Nanobody variants against the W2 domain of eIF2B epsilon

The starting design is a 118-residue nanobody set against a largely helical surface on the W2 domain of translation initiation factor eIF2B subunit epsilon from Schizosaccharomyces pombe. All structures and binding outcomes here are computed, not measured.

Target: DFDEGDFNKEAQQSLERAFEENHQIDIAALELNTLRMAMNANYHEVRSAIVLALLRRIMHLDVSPKEALAKVMTRWGPLLAKLTFSHEEQVDNVLTLQKYCVRLSMTRHFLQLLGYFYQLEIAEENAIQEWYSDPRSSEGELAALRDAGGKQFVDWLNTAESESESE

Starting binder: ELQLVESGGGLVQAGGSLTVSCAASGFNLRNYSMHWSRQAPGKERELVATIIMEFLITYADTVKGRFTISRDNAKNTLYLQMNSLKPEDTAMYYCARKGRGSGGGYYWGQGTQVTVSG

Predicted structure:
């Protein structure tokens, strides 16, 4: 369970301090890796903690939702990208985003957040395509996000892939 | 052949405005993630603005409120409207398209120089 793990609790505190004190991305990553080693956590737990922290920060900024999404993802989304090392981890990032969007009642923002994931290379085209086809993306309440924002994004990707060349 | 050709750069006084353009050929720019980046002498290339899908637009904090990215799908052209220009905005401005397939990457134009005098 996301919010009940000892590592996740410590990671949230570390990330909140990094956000408040405006740490450099490399420093925030080092702080999390130190905590990961000290608590014998894995990198999935680190990335999950980052996703949760980003969403909580977005929820709590005293600005419009669009402004909050842009500010947090542009400034801090690169932290997640820095700690994502493989195609499989990219798919996991999208699943994690999907699950937390449901849990935090941020489903209306899923399409835009997926766009930031793509823009920041937290999830590349193939990973998003694979996420869309993964049975886990359609479990329970997750299906609504996959079938609305997810489908809209994947349809856009497929249109770009089929574009003909001009002279 | 896929091409991105920037134009519209030049010399402008501080506080002034300038629009740079990026003509795209070989693909329909509306179907890709497009961005503007800039590189000042002696500095690393900096992302300035992005546009993905019809409504997802982002800006670097240093230009937010002053710069506007837009596109004209009929002319297959990307724009960057720059207002309230400062000497710090002096840079070579590059148009880019996000690549497709594994590994990502970008296709870059040749750049257009913007010089803001003070």
């Amino acid at each position: 369970d996301f919010d009940e793990g000892d590592f996740n609790k410590e990671a949230q505190q570390s990330l909140e301090r990094a956000f408040e004190e405006n740490h450099q991305i490399d420093i925030a990553a080092l702080e999390l890796n130190t905590l990961r080693m000290a608590m014998n956590a894995n990198y999935h737990e680190v990335r999950s903690a980052i996703v949760l922290a980003l969403l909580r920060r977005i929820m709590h900024l005293d600005v419009s939702p669009k402004e909050a999404l842009a500010k947090v993802m542009t400034r801090w989304g690169p932290l997640l990208a820095k700690l994502t090392f493989s195609h499989e981890e990219q798919v996991d990032n999208v699943l994690t985003l999907q699950k937390y969007c449901v849990r935090l009642s941020m489903t209306r923002h899923f399409l835009q957040l997926l766009g930031y994931f793509y823009q920041l290379e937290i999830a590349e085209e193939n990973a998003i395509q694979e996420w869309y086809s993964d049975p886990r993306s359609s479990e329970g309440e997750l299906a609504a996000l996959r079938d609305a924002g997810g489908k809209q994004f994947v349809d856009w990707l497929n249109t770009a892939e089929s574009e003909s060349e001009s002279e | 052949e896929l091409q991105l050709v920037e134009s519209g750069g030049g010399l402008v006084q501080a506080g002034g405005s300038l629009t740079v353009s990026c003509a795209a050929s070989g693909f329909n720019l509306r179907n890709y993630s497009m961005h503007w980046s800039r590189q000042a002498p002696g500095k690393e290339r900096e992302l300035v603005a992005t546009i993905i899908m019809e409504f997802l637009i982002t800006y670097a904090d240093t230009v937010k409120g002053r710069f506007t990215i837009s596109r004209d799908n009929a002319k297959n052209t990307l724009y960057l409207q720059m207002n309230s220009l400062k000497p710090e905005d002096t840079a070579m401005y590059y148009c880019a398209r996000k690549g497709r397939g594994s590994g990502g990457g970008y296709y870059w134009g040749q750049g257009t120089q913007v010089t803001v005098s003070g």

Numbering is sequential along each chain, not by an antibody scheme. The binder's CDR1 rests on target W156 and A160, CDR2 covers G115, Y116, Q119, F153 and W156, and CDR3 reaches Y118 and the acidic E121, E124 and E161. Each variant is made from the reference, the best design so far.

Say we put R30K/M53F/K98F into the binder, where R30's backbone bonds to target W156, M53 lies against F153 and W156, and K98 meets Y118 and E121. Gain, loss or no real change?

Result: A predicted loss. No reliable pose emerges, perhaps because phenylalanine cannot replace K98's salt bridge to target E121.

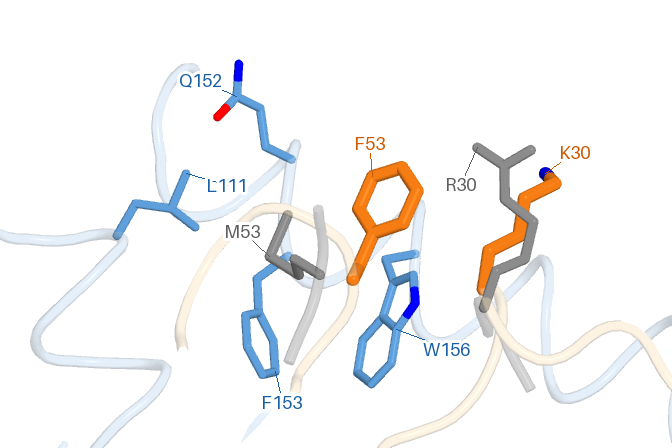
M53F and R30K beside target F153 and W156, with old side chains gray, new ones orange and target residues blue. Dashes in these pictures mark polar contacts in a single prediction; a bond that most other predictions lack is treated as absent in the text.

Binder S33 grazes target Y118 and W156, while Y59 has no lasting contact. Is S33V/Y59N tighter or looser than the reference?

Result: Neither; predicted affinity is about the same. Valine settles against target Y118 with no evident benefit.

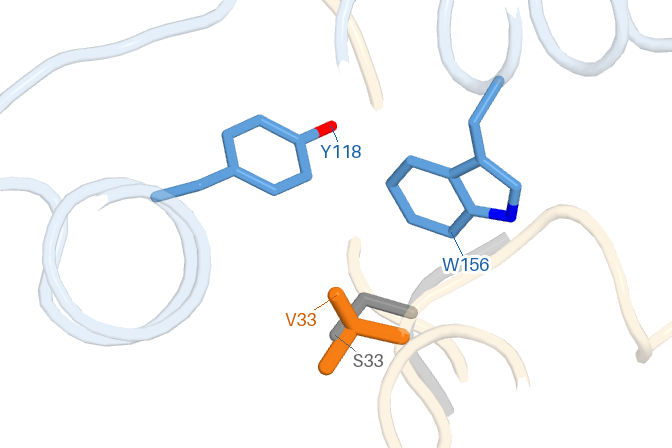
S33V beside target Y118 and W156.

Does binding drop after N28T/G103P/Y106F? Binder N28 brushes target E163, G103's backbone bonds to E124, and Y106 skims Q119 and E121.

Result: No, it is predicted to stay level. T28 gains a hydrogen bond to target E163, possibly offset by losing the E124 bond and K98's salt bridge.

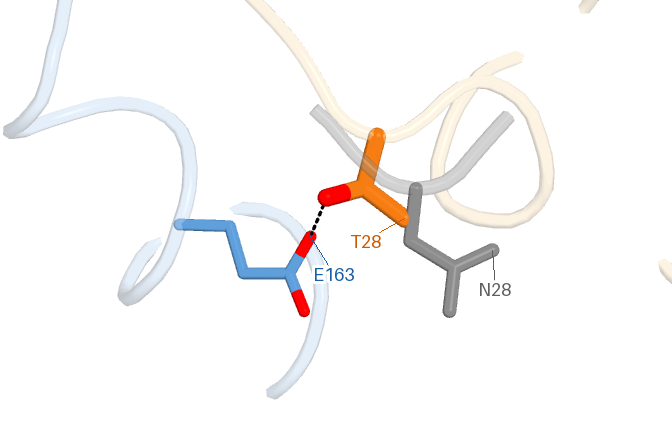
N28T beside target E163.

Does G26A/L56Q/K98Y compromise recognition? Binder G26 grazes target S164, L56 rests on G115 and Y116, and K98 pairs with E121.

Result: Yes, predicted recognition suffers. The pose is uncertain, but losing either a nonpolar contact or a positive charge could be responsible.

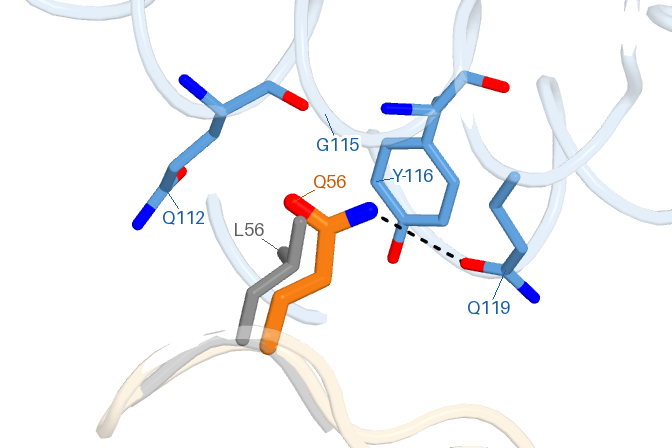
L56Q beside target G115 and Y116.

Suppose we make F27N/L56T, replacing a CDR1 ring with no stable target contact and the leucine on target G115 and Y116. Gain, loss or neither?

Result: A predicted loss. The binder shifts: N27 bonds to target E163's backbone and T56 adds Q119, but K98's salt bridge disappears. The new polar contacts apparently do not compensate.

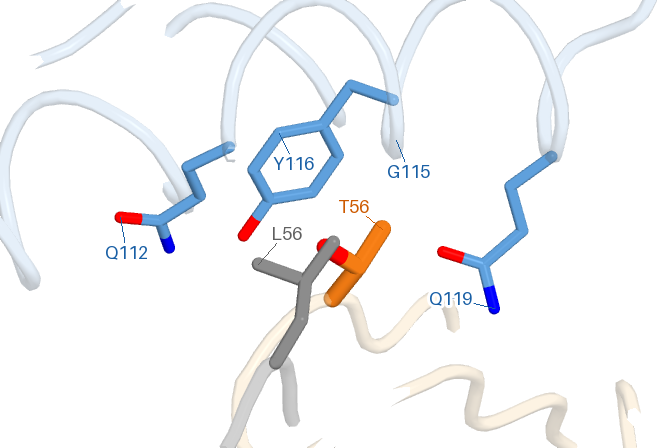
L56T beside target G115, Y116 and Q119.

Binder T58 touches target Y116 and hydrogen-bonds to Q119, while R100 lies against A160 and E161. Is T58I/R100H tighter or looser?

Result: Neither, by prediction. I58 keeps both neighbors without the hydrogen bond, and H100 adds one to target E125, perhaps an even trade.

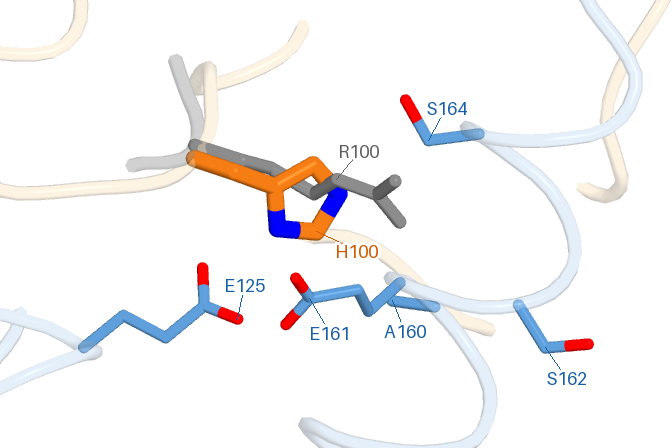
R100H beside target E125, A160 and E161.

Will binding fall with G26L/K98M/Y106S? Binder K98 holds target Y118 and E121, whereas G26 only brushes S164, and Y106 skims Q119 and E121.

Result: No, computed binding holds level. The salt bridge goes, but in a shifted pose the backbones of binder F27 and N28 bond to target E161, which may compensate.

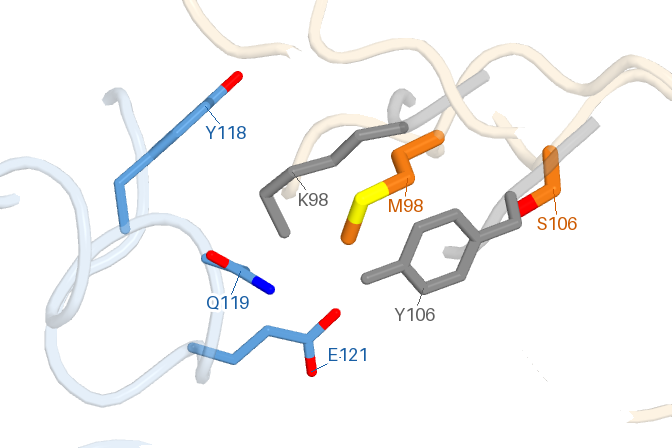
K98M and Y106S beside target Y118, Q119 and E121.

Does N28K/T58E impair recognition, given that binder N28 grazes target E163 and T58 engages Y116 and Q119?

Result: Yes, in the prediction. K28 forms a salt bridge with target E167, but E58 leaves Y116 and Q119 for T74. A carboxylate may suit that partly aromatic patch poorly.

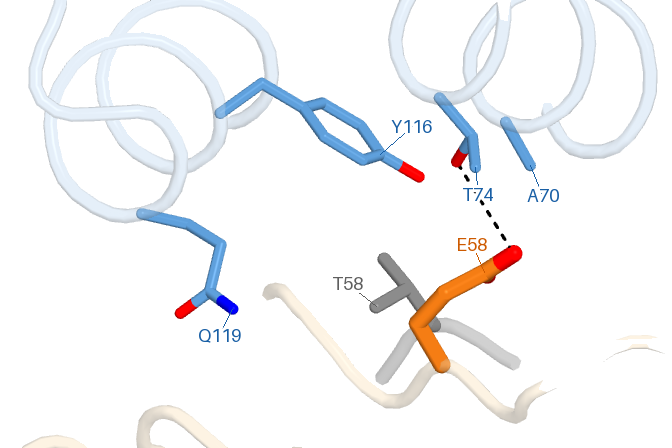
T58E beside target T74, Y116 and Q119.

Say we introduce M53G/R100L, removing the methionine on target F153 and W156 and the arginine on A160 and E161. Gain, loss or no real change?

Result: A predicted gain, and this becomes the reference. G53 only skims target W156, binder F55 gains Q152, and L100 lies against E125 and A160. Glycine may give CDR2 room to settle, though neither edit is tested alone.

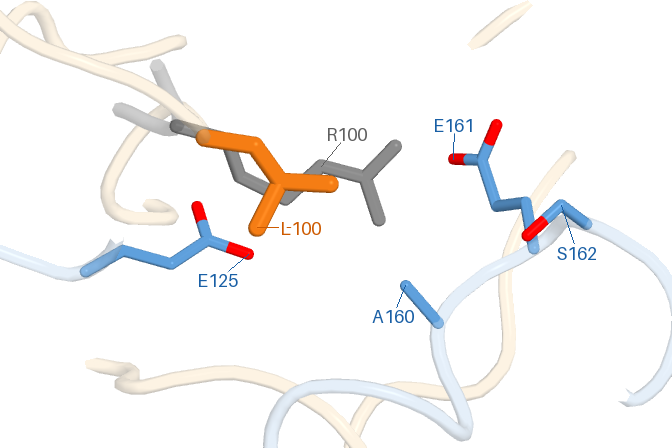
R100L beside target E125, A160 and E161.

In CDR2, I52 now touches target Y118, Q119 and W156; F55 meets L111, Q152, F153 and W156; and L56 covers G115 and Y116. Is I52M/F55N/L56M tighter or looser?

Result: Far looser, by prediction, with no dependable pose. Flexible methionines and a small amide probably cannot reproduce the fit against these aromatic residues.

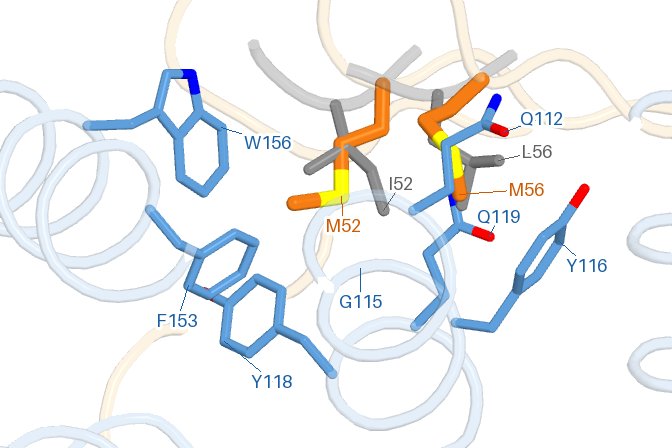
I52M and L56M beside target Y116, Y118 and W156.

Does binding decline with N28T/N31S/T58Y? Binder N28 has no lasting contact, N31 touches target T159 and A160, and T58 engages Y116 and Q119.

Result: Yes, predicted binding declines. T28 bonds to target E163 and Y58 reaches T74, but position 58 loses its Q119 hydrogen bond and S31 loses T159. Those losses may outweigh the additions.

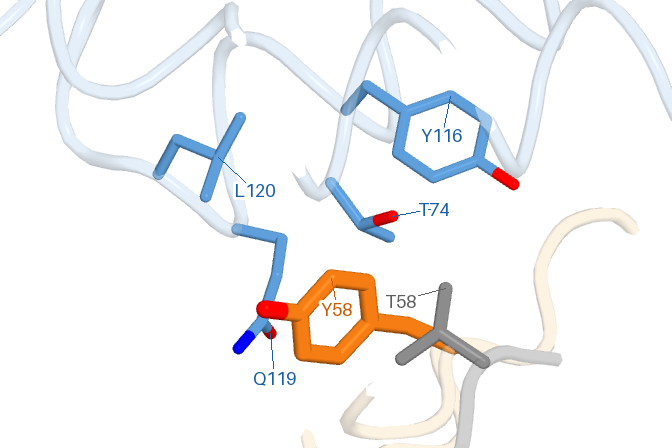
T58Y beside target T74, Y116 and Q119.

Binder I52 sits against target Y118, Q119 and W156, while S102 brushes N126. Does I52N/S102G compromise recognition?

Result: Yes, severely in the prediction, and the pose is unresolved. A polar amide facing two aromatic rings is the likelier cause.

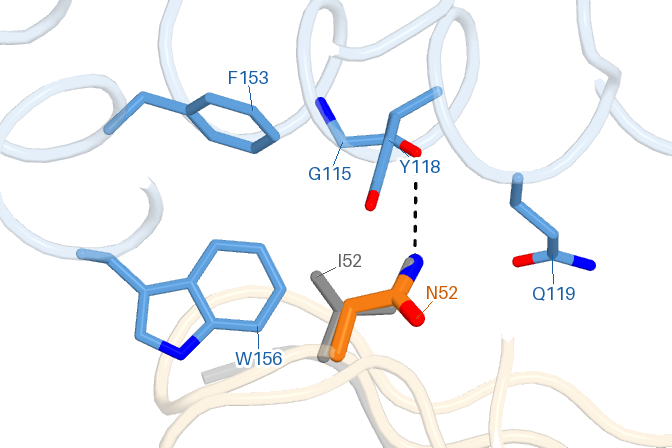
I52N beside target Y118, Q119 and W156.

Suppose we make L56F/G99I/G103P, where the leucine covers target G115 and Y116 and neither CDR3 glycine holds a contact. Gain, loss or neither?

Result: A large predicted gain, giving a new reference. F56 spans target Q112, G115, Y116 and Q119, while I99 and P103 merely graze glutamates. The ring plausibly fills space over the target's glycine, although a stiffer CDR3 may also help.

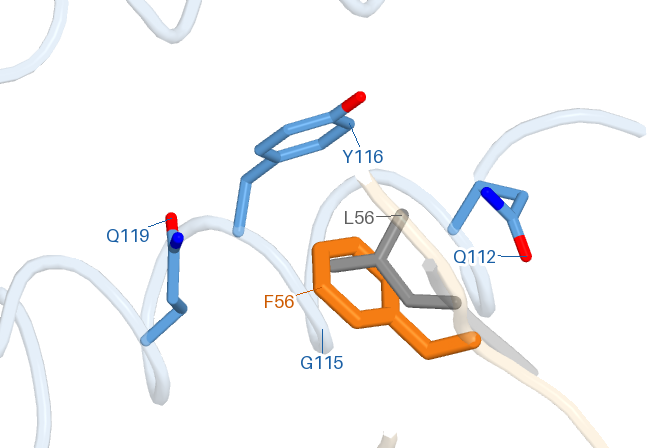
L56F beside target Q112, G115, Y116 and Q119.

Binder L100 rests on target E125 and A160, P103 skims E121 and E124, and G104's backbone bonds to E121. Is L100R/P103Y/G104N tighter or looser?

Result: Neither; modelled affinity roughly matches the reference. R100 forms a salt bridge with target E125 and Y103 leans on E121 and E124, but CDR1 loses hydrogen bonds to E163 and S164, perhaps cancelling any benefit.

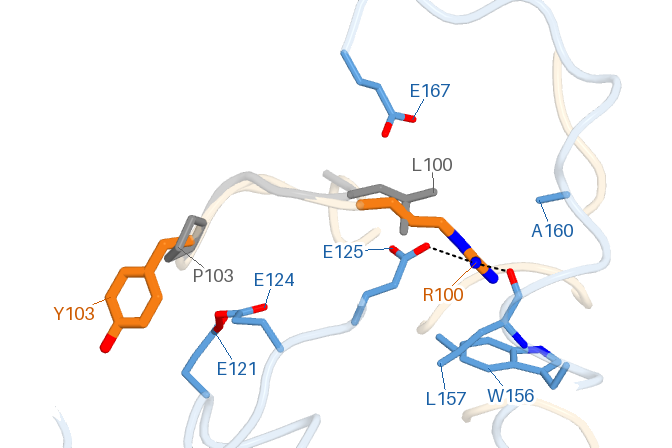
L100R and P103Y beside target E121, E124 and E125.

Does binding go down after N28T/R30S/T58F? Binder N28 hydrogen-bonds to target E163, R30's backbone to W156, and T58 to Y116.

Result: No, it is expected to stay level. T28 and S30 keep those bonds. F58 trades its bond for contact across target T74, Y116 and Q119, apparently of similar worth.

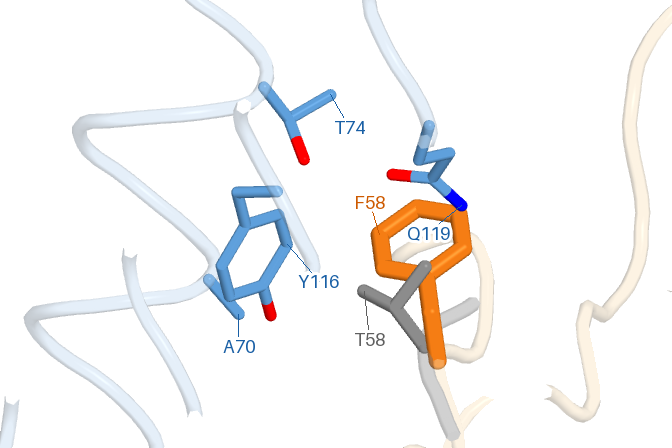
T58F beside target T74, Y116 and Q119.

Does N28T/R30S/S102R harm recognition? Binder N28 and R30 bond to target E163 and W156, while S102 has no stable partner.

Result: No, predicted recognition improves slightly, and this becomes the reference. The CDR1 bonds persist and R102 finds no steady partner, so the contacts do not explain the gain.

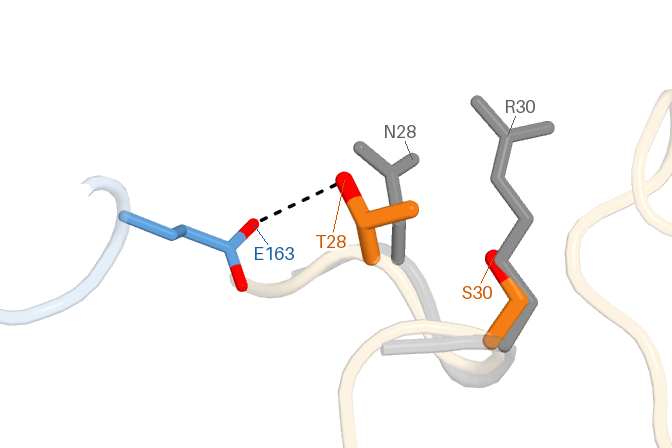
N28T and R30S beside target E163.

Say we build F55Y/F56E/K98F. Binder F55 nestles against target L111, F153 and W156, F56 covers G115 and Y116, and K98 now pairs with E121, E124 and E125. Gain, loss or no real change?

Result: A large predicted loss, without a trustworthy pose. Replacing a well-seated ring with an acid and removing a lysine probably both suit this acidic target badly.

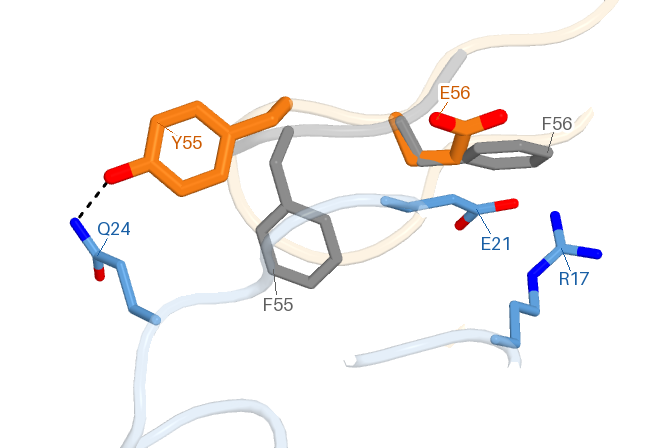
F55Y and F56E with target R17, E21 and Q24, the old binder laid onto the new pose.

Binder N31 touches target A160, G53 grazes W156, and P103 skims E121 and E124. Is N31L/G53I/P103K tighter or looser?

Result: Far looser, as computed. L31 spreads to target T159 and E163, I53 presses on W156, and K103 bonds to T84's backbone. However, binder S30 loses its W156 bond and F55 loses L111, suggesting that added bulk displaces neighbors.

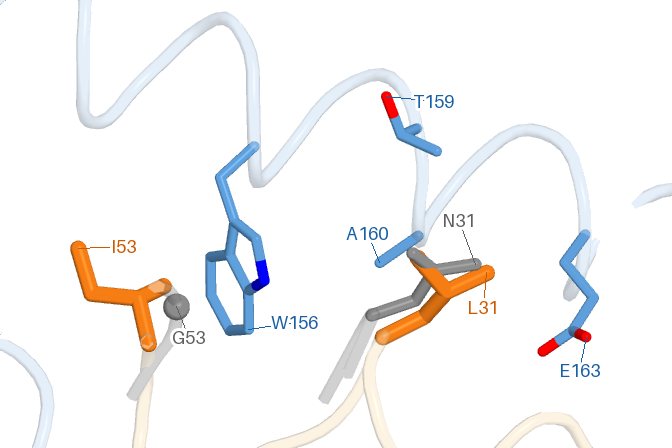
N31L and G53I beside target W156, T159, A160 and E163.

Will binding weaken with N31K/K98L, which replaces the asparagine on target A160 and the lysine among E121, E124 and E125?

Result: Yes, predicted binding falls sharply, and no reliable pose remains. Leucine cannot form the salt bridges, though a longer side chain at binder position 31 may also hurt.

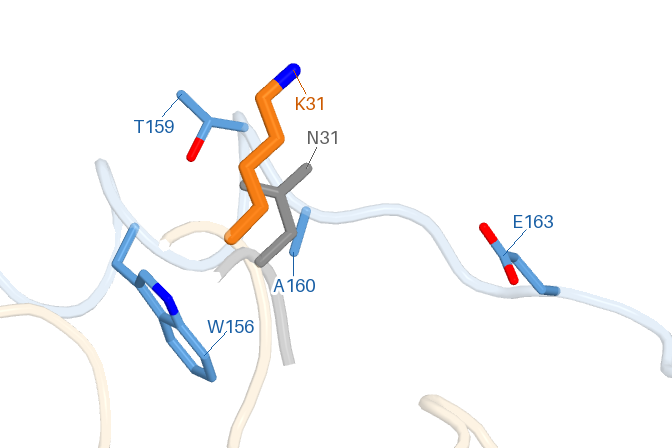
N31K beside target T159, A160 and E163.

The best design overall carries N28T/R30S/M53G/L56F/G99I/R100L/S102R/G103P. It is predicted to bind far better than the start, with a confidently modelled interface.

Final binder: ELQLVESGGGLVQAGGSLTVSCAASGFTLSNYSMHWSRQAPGKERELVATIIGEFFITYADTVKGRFTISRDNAKNTLYLQMNSLKPEDTAMYYCARKILGRPGGYYWGQGTQVTVSG

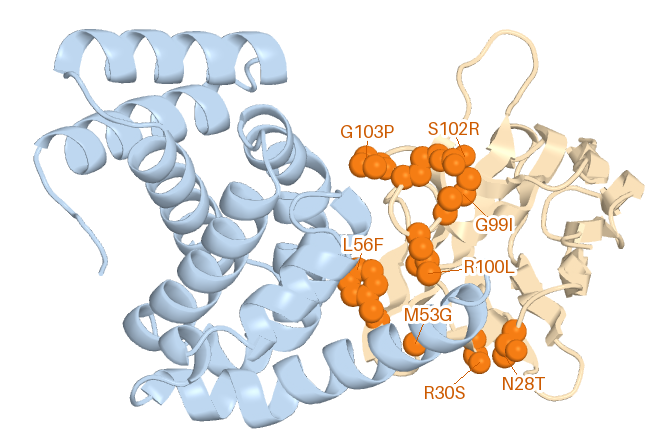
The whole final complex, with the target pale blue, the binder pale orange and side chains that differ from the start as orange spheres.

The predictions favor a hydrophobic CDR2: I52 against target Y118 and W156, F55 against L111, Q152, F153 and W156, and F56 over G115 and Y116, with glycine at binder position 53. In CDR3 they favor K98 among target E121, E124 and E125, supported by backbone bonds from G101 and G104, while position 100 accepts leucine or arginine. In CDR1 they favor hydrogen bonds from T28 and Y32 to target E163, with N31 resting on A160.

They disfavor polar replacements at binder positions 52, 55 and 56, bulk at 53, and glutamate or tyrosine at 58, where threonine, isoleucine and phenylalanine are all tolerated. Every variant replacing N31 fares worse, as does every one replacing K98 except the methionine variant with its shifted pose. Because the edits come in groups, each single-position preference remains an inference.